# Editing a nanobody against a tetratricopeptide repeat protein

The target is a tetratricopeptide repeat-containing protein from Archangiaceae.

Target sequence: MRGRQRRTLDDLLREADLRENDGIFLRATALWKWALWLEPKRTELHERLASTYERMDLRIEAREHLRKAASHYTILGDVDRLVRTMERLQVLSPGK

Starting nanobody binder, numbered sequentially rather than by an antibody scheme: EVQLVESGGGLVQAGGSLRLSCVASGIDIGGNMLAWYRQPPGNERDWVATIQDDRTAYADSVKGRFTVSRDNAKNTLYLQMNSLEPEDTATYYCWDIEDDIWGQGTLVTVSS

Backbone model:
Amino acid sequence: MRGRQRRTLDDLLREADLRENDGIFLRATALWKWALWLEPKRTELHERLASTYERMDLRIEAREHLRKAASHYTILGDVDRLVRTMERLQVLSPGK
Amino acid sequence: EVQLVESGGGLVQAGGSLRLSCVASGIDIGGNMLAWYRQPPGNERDWVATIQDDRTAYADSVKGRFTVSRDNAKNTLYLQMNSLEPEDTATYYCWDIEDDIWGQGTLVTVSS
């Protein structure tokens, strides 16, 4: 059985949401990464990956993606998104 | 031994200025994403400013009053704080985000 190979970005994002809502987290992360491979400047997908990794209790992976998102928002000057990203990042790495 | 050490905190009158330093040892902070956070008494730690390469960003509460910078030759991160207000009273922490290393903090108290 062979269907079309092409998936639109919208199809990937929709399926990733479904898998995450169903608790199939590993599949959701793979789909978010595939979407990022297609459009690497979609910074919000790093936030989605971080959220999914947090639900998997994979703190190091979640922090790495939040760091990438924060870097992009700093470069873009998007302070509103940066504030929220830095708050999430600090929670995963509390210091003292 | 890897550490970040903040200094420059103290007691200052409202409207005054302070410059905080964060000196890194055992690591090279050049090129890293670095941040300042502050923790007001009895509250959670809040983001203040970020620097990566030449790019900086600031929380709205400090924009126009605070300036983050770094001197790679001295392996030091700075926070220049002008027009200080009592609401700026907090312990200030530097964070090397890429290496996940926090400083110990330096207390800034701004009196009325």

However plausible they seem, all structures and binding effects here are computed predictions, not measurements.

## CDR2 and CDR3 against the target's helices

Q: Binder Arg55 rests on target Ile75 and hydrogen-bonds to its backbone. Does p.Arg55Lys retain, exceed or fall short of the starting design's predicted binding?

A: It exceeds it. Lys55 keeps the charge and the Ile75 contact but loses the hydrogen bond, so the contacts do not explain the gain. This variant becomes the template, the best design so far, on which further edits are made.

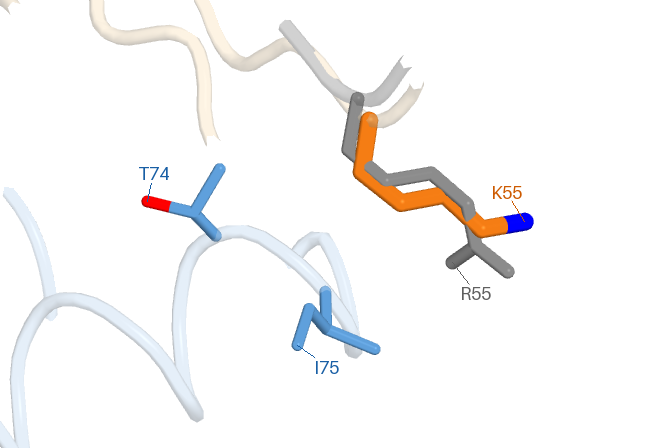
The p.Arg55Lys edit, with the old side chain gray, the new one orange, and target Thr74 and Ile75 blue. Dashes in these pictures mark polar contacts in a single prediction; the text follows the consensus of the predictions, so the two can differ.

Q: Binder Ile97 lies against target Arg67, and its backbone hydrogen-bonds to target Arg63. Would p.Ile97Tyr be expected to raise or lower binding?

A: Lower it greatly, most likely. No reliable complex emerges, so there are no new contacts to inspect. An aromatic ring may be too bulky here.

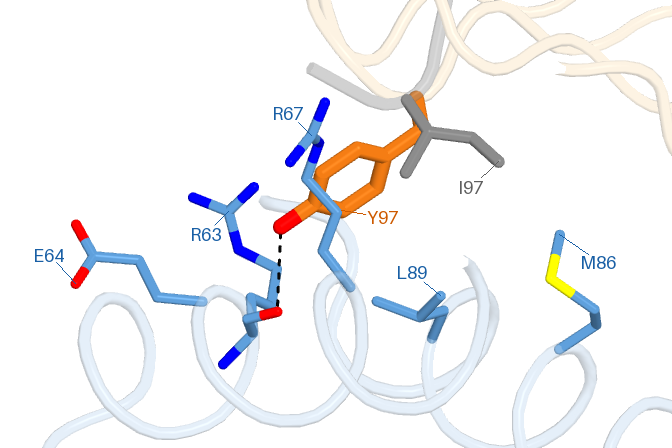
The p.Ile97Tyr edit near target Arg63, Arg67 and Met86.

Q: Binder Asp100 forms a salt bridge with target Arg63 and a hydrogen bond with target Ser93. After p.Asp100Leu, is the binder predicted to attach better?

A: No, less well. Leu100 still touches Arg63 but makes neither polar bond. A purely hydrophobic side chain probably suits this polar patch poorly.

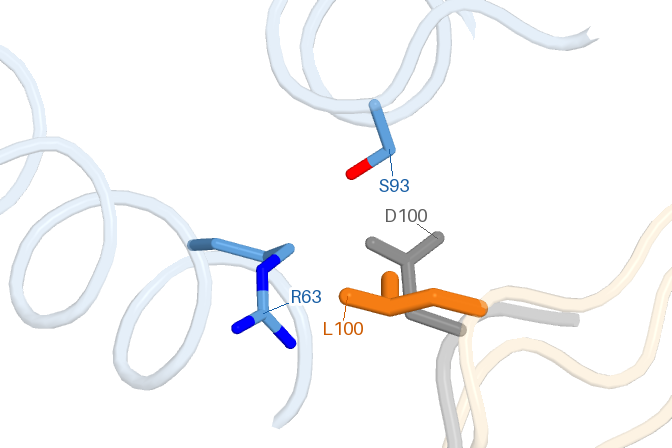
The p.Asp100Leu edit beside target Arg63 and Ser93.

Q: Binder Ala57 touches target Thr74, while binder Asp100 bonds to target Arg63 and Ser93. Is predicted binding lost with p.Ala57Thr + p.Asp100Thr?

A: Yes, it declines. Thr57 hydrogen-bonds to the Thr74 backbone and reaches target Gly77 and Leu82, while Thr100 only grazes Ser93. This trial alone cannot assign the loss to either edit.

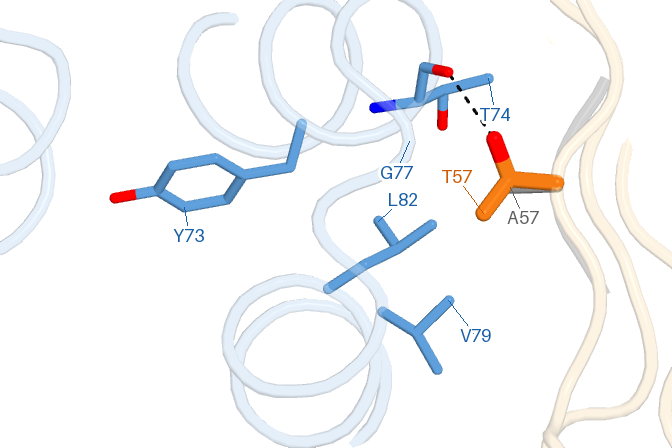
The p.Ala57Thr edit near target Thr74, Gly77 and Leu82.

Q: Does p.Asp100Thr alone, replacing that same partner of target Arg63 and Ser93, cost predicted affinity?

A: No, it is roughly preserved, and the template stays. Thr100 touches Arg63 without a salt bridge, so that bridge appears dispensable. The previous loss probably comes from binder Thr57 or from the combination.

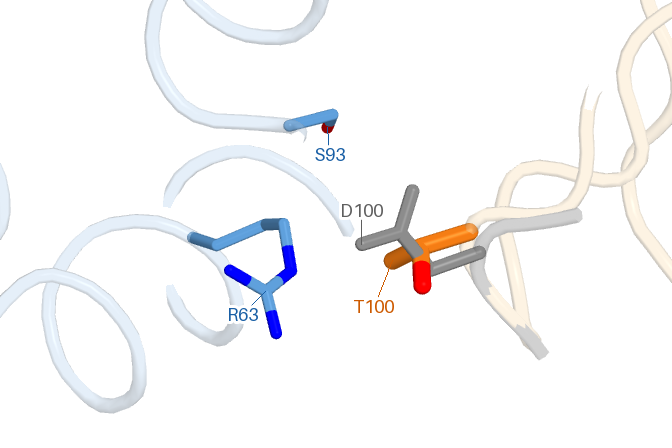
The p.Asp100Thr edit beside target Arg63 and Ser93.

## CDR2 and its neighbors

Q: Binder Gln52 contacts target Ser71, and binder Tyr58 brushes target Val79. Does p.Gln52Arg + p.Tyr58Phe retain, exceed or fall short of the template's predicted binding?

A: It falls short. The binder sits differently, with Arg52 against target Trp37 and near the like charge of target Arg4, while Phe58 finds no consistent partner. The pair may fit the original site poorly.

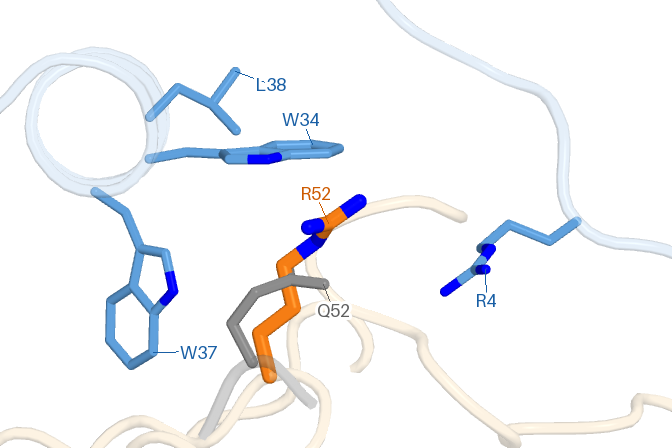
The p.Gln52Arg edit near target Arg4 and Trp37, with the old binder overlaid on the new pose.

Q: Binder Ala35 grazes target Met86, while binder Gln52 and Lys55 contact target Ser71 and Ile75, respectively. Would p.Ala35Asn + p.Gln52Asn + p.Lys55Leu be expected to raise or lower binding?

A: Lower it sharply, most likely. The binder cannot be placed with confidence. A polar group near hydrophobic Met86 might contribute, but the three edits cannot be separated.

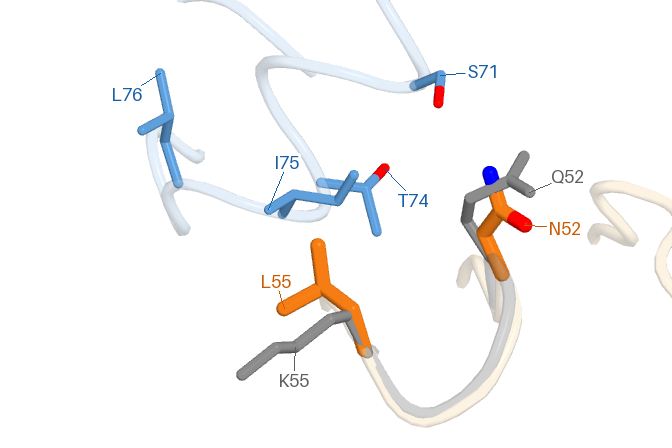
The p.Gln52Asn + p.Lys55Leu edits near target Ser71 and Ile75, overlaid on the earlier design's pose.

## CDR3 and CDR2 across the site

Q: Binder Trp95 lies against target Leu89, Gln90 and Ser93. Is predicted binding lost with p.Trp95Ile?

A: No, it is about the same, and the template keeps Trp95. Ile95 makes no lasting target contact. However, binder Ile97 now reaches target Met86 and binder Trp102 gains a hydrogen bond to Ser93, which may compensate.

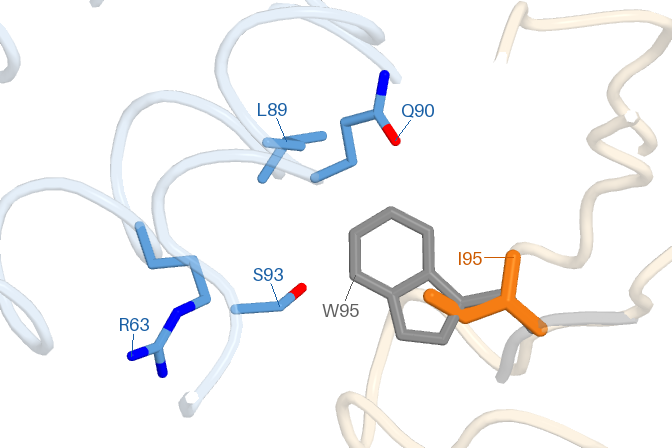
The p.Trp95Ile edit near target Leu89, Gln90 and Ser93.

Q: Binder Thr50 hydrogen-bonds to target Thr74 and touches target Met86, binder Thr56 skims Thr74, and binder Glu98 forms a salt bridge with target Arg67. Does the p.Thr50Leu + p.Thr56Met + p.Glu98His variant lose predicted affinity?

A: Yes, it does. The binder shifts, bringing Leu50 and, marginally, Met56 to target Trp37, and His98 to target Gln5, Arg7 and Trp34. Removing the polar bonds together may loosen the original arrangement.

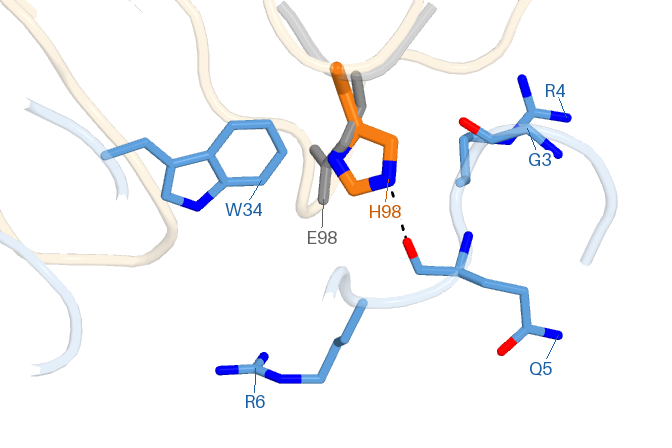
The p.Glu98His edit near target Gln5 and Trp34, with the old binder overlaid on the new pose.

Q: Binder Ile97 and Glu98 both contact target Arg67, and the Ile97 backbone bonds to target Arg63. After p.Ile97Met + p.Glu98Trp, is the binder predicted to attach better?

A: No, far less well. No dependable arrangement is found. Added bulk and a lost negative charge beside the arginines are plausible causes, though neither edit is isolated.

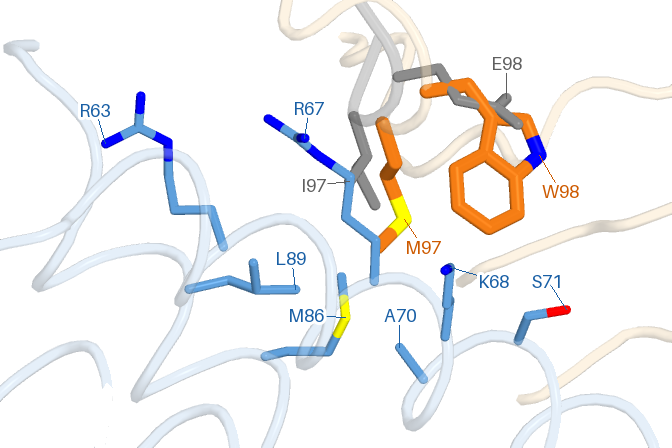
The p.Ile97Met + p.Glu98Trp edits near target Arg63, Arg67 and Met86.

Q: Binder Thr56 and Asp96 lightly touch target Thr74 and Arg63, respectively, and binder Asp100 bonds to target Arg63 and Ser93. Is predicted binding lost with p.Thr56Ser + p.Asp96Ser + p.Asp100Glu?

A: Yes, it declines. Ser56 still skims Thr74, Ser96 has no regular partner, and Glu100 forms salt bridges with target Arg63 and Arg67. Meanwhile, binder Glu98 loses its Arg67 bridge and binder Ile97 its Arg63 bond, losses that may outweigh the gain.

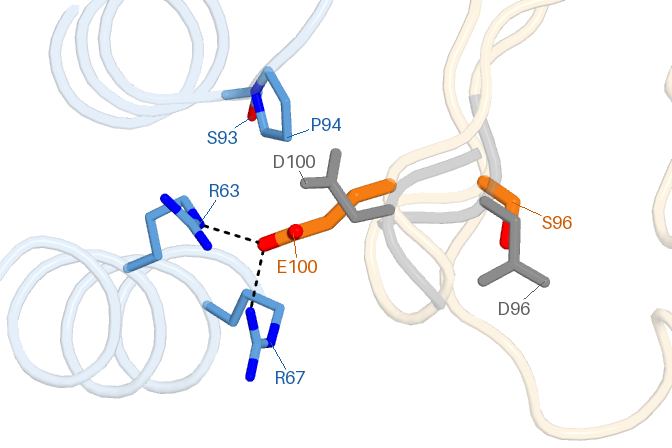
The p.Asp96Ser + p.Asp100Glu edits near target Arg63, Arg67 and Ser93.

Q: Binder Ala57 touches target Thr74. Does p.Ala57Val retain, exceed or fall short of the template's predicted binding?

A: It roughly retains it, and the edit is not kept. Val57 extends to target Val79 and Leu82, while binder Glu98 rests less closely on target Arg67. These effects may cancel.

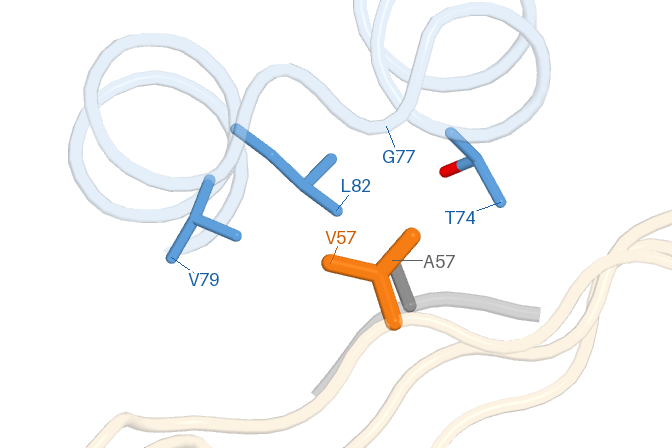
The p.Ala57Val edit near target Thr74, Val79 and Leu82.

Q: Binder Ile97 meets target Arg67 and, through its backbone, target Arg63. Would p.Ile97Trp be expected to raise or lower binding?

A: Lower it greatly, most likely. As with tyrosine, no trustworthy complex results, strengthening the inference that this position lacks room for large rings.

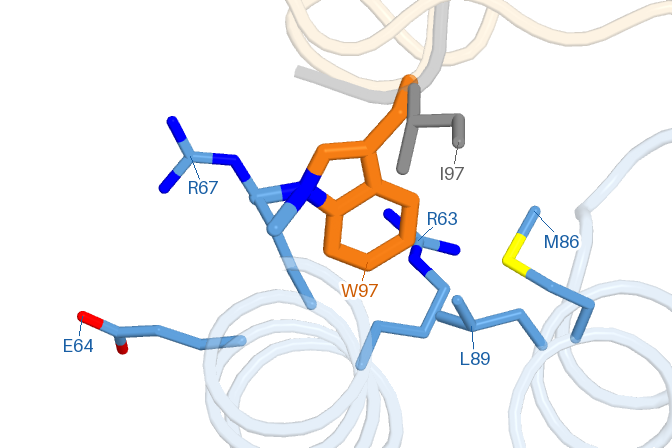
The p.Ile97Trp edit near target Arg63, Arg67 and Leu89.

## The loops along the target helix from Arg63 to Ile75

Q: Binder Met33 lies against target Ala70 and Ser71, and binder Gln52 also touches Ser71. After p.Met33Leu + p.Gln52Leu, is the binder predicted to attach better?

A: Yes, and both edits join Lys55 in the template. Leu33 keeps the same partners, Leu52 adds target Ile75, and binder Ile97 reaches target Met86. Better hydrophobic packing is a likely reason, although neither edit can be credited alone.

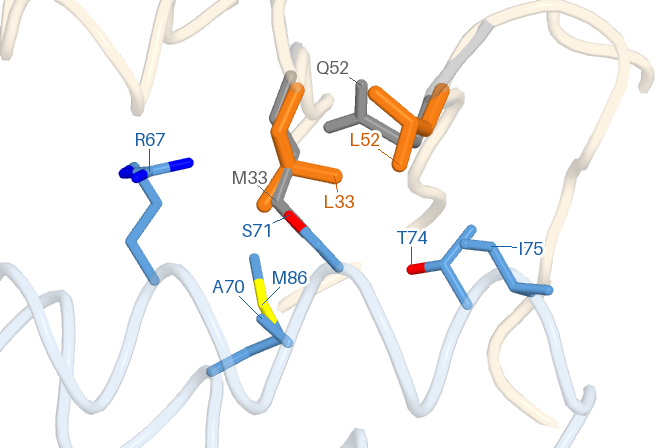
The p.Met33Leu + p.Gln52Leu edits near target Ala70, Ser71 and Ile75.

Q: In this template, binder Ala57 still touches target Thr74. Does the p.Ala57His variant lose predicted affinity?

A: Yes, a great deal. The binder's placement is too uncertain for contacts to explain why.

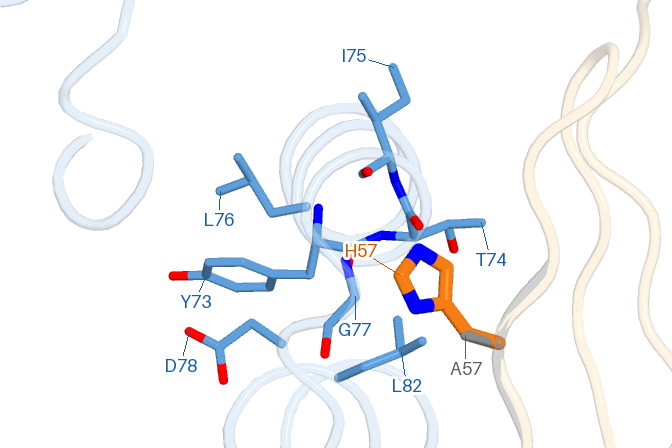
The p.Ala57His edit near target Thr74, Gly77 and Leu82, overlaid on the earlier design's pose.

Q: Binder Leu33 contacts target Ala70 and Ser71, and binder Leu52 contacts target Ser71 and Ile75. Does p.Leu33Thr + p.Leu52Val retain, exceed or fall short of the template's predicted binding?

A: It falls short. Thr33 only brushes Ser71, and Val52 meets target Thr74 and Ile75. Binder Thr50 loses its hydrogen bond to Thr74 and its contact with target Met86. The shorter side chains probably cover the helix less well.

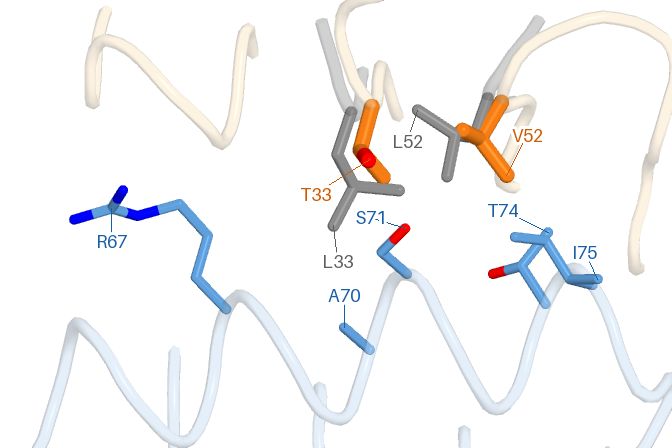
The p.Leu33Thr + p.Leu52Val edits near target Ser71, Thr74 and Ile75.

Q: With binder Leu33 resting on target Ala70 and Ser71, would p.Leu33Asn be expected to raise or lower binding?

A: Lower it steeply, most likely. No convincing complex appears. Asparagine is close to leucine in size but polar, which suggests that this position needs a hydrophobic side chain.

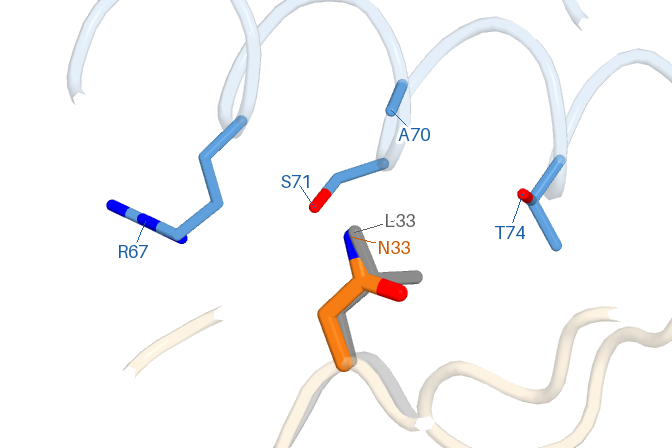
The p.Leu33Asn edit near target Ala70 and Ser71, overlaid on the earlier design's pose.

Q: Binder Ala57 touches target Thr74, binder Glu98 pairs with target Arg67, and binder Asp100 bonds to target Arg63 and Ser93. Is predicted binding lost with p.Ala57His + p.Glu98Thr + p.Asp100Glu?

A: No, it is gained, and all three edits are kept. His57 hydrogen-bonds to the Thr74 backbone and touches target Gly77 and Val79. The Thr98 backbone bonds to Arg67, while Glu100 forms salt bridges with Arg63 and Arg67.

Removing the charge at binder position 98 may leave Arg67 free for the longer Glu100, which earlier appears alongside Glu98 in a poorer variant. No single edit can take the credit, and the contacts do not explain why His57 fares so badly alone yet is accepted here.

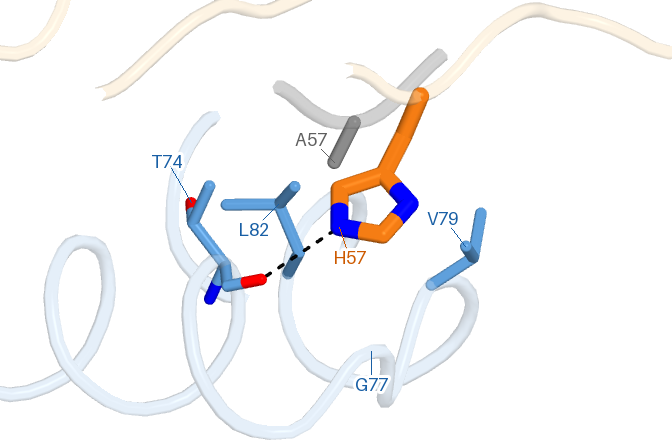
The p.Ala57His edit near target Thr74, Gly77 and Val79.

## The whole interface

This last variant is the best design overall, with a confidently modelled interface and far better predicted binding than the start. It carries p.Met33Leu + p.Gln52Leu + p.Arg55Lys + p.Ala57His + p.Glu98Thr + p.Asp100Glu.

Final sequence: EVQLVESGGGLVQAGGSLRLSCVASGIDIGGNLLAWYRQPPGNERDWVATILDDKTHYADSVKGRFTVSRDNAKNTLYLQMNSLEPEDTATYYCWDITDEIWGQGTLVTVSS

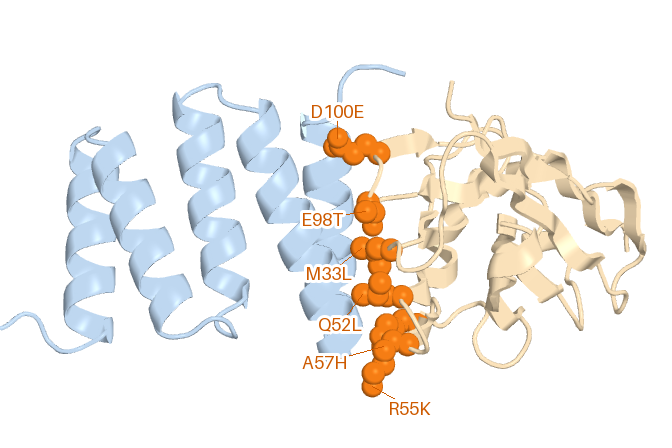
The whole final complex, with the target pale blue, the binder pale orange and side chains that differ from the start as orange spheres.

The predictions favor a largely hydrophobic surface over the target's helices. Binder Leu33 and Leu52 together cover target Ala70, Ser71, Thr74 and Ile75. Binder Tyr37, Trp47, Trp95 and Ile97 surround target Met86, while Tyr37 and binder Trp102 also meet target Gln90. Trp95 can give way to isoleucine at little predicted cost, and the framework residues in this group are untested.

At the edges, the predictions favor polar side chains in combination: binder Glu100 facing target Arg63 and Arg67, an uncharged binder Thr98 beside it, and binder His57 bonding to the target backbone at Thr74. Lysine is preferred to arginine at binder position 55, for no evident structural reason.

In the binder, the predictions disfavor large aromatic rings at 97, small polar residues at 33, leucine at 100, and histidine at 57 without its accompanying edits. They also favor judging edits in context, since extra contacts at one position often come with losses at another.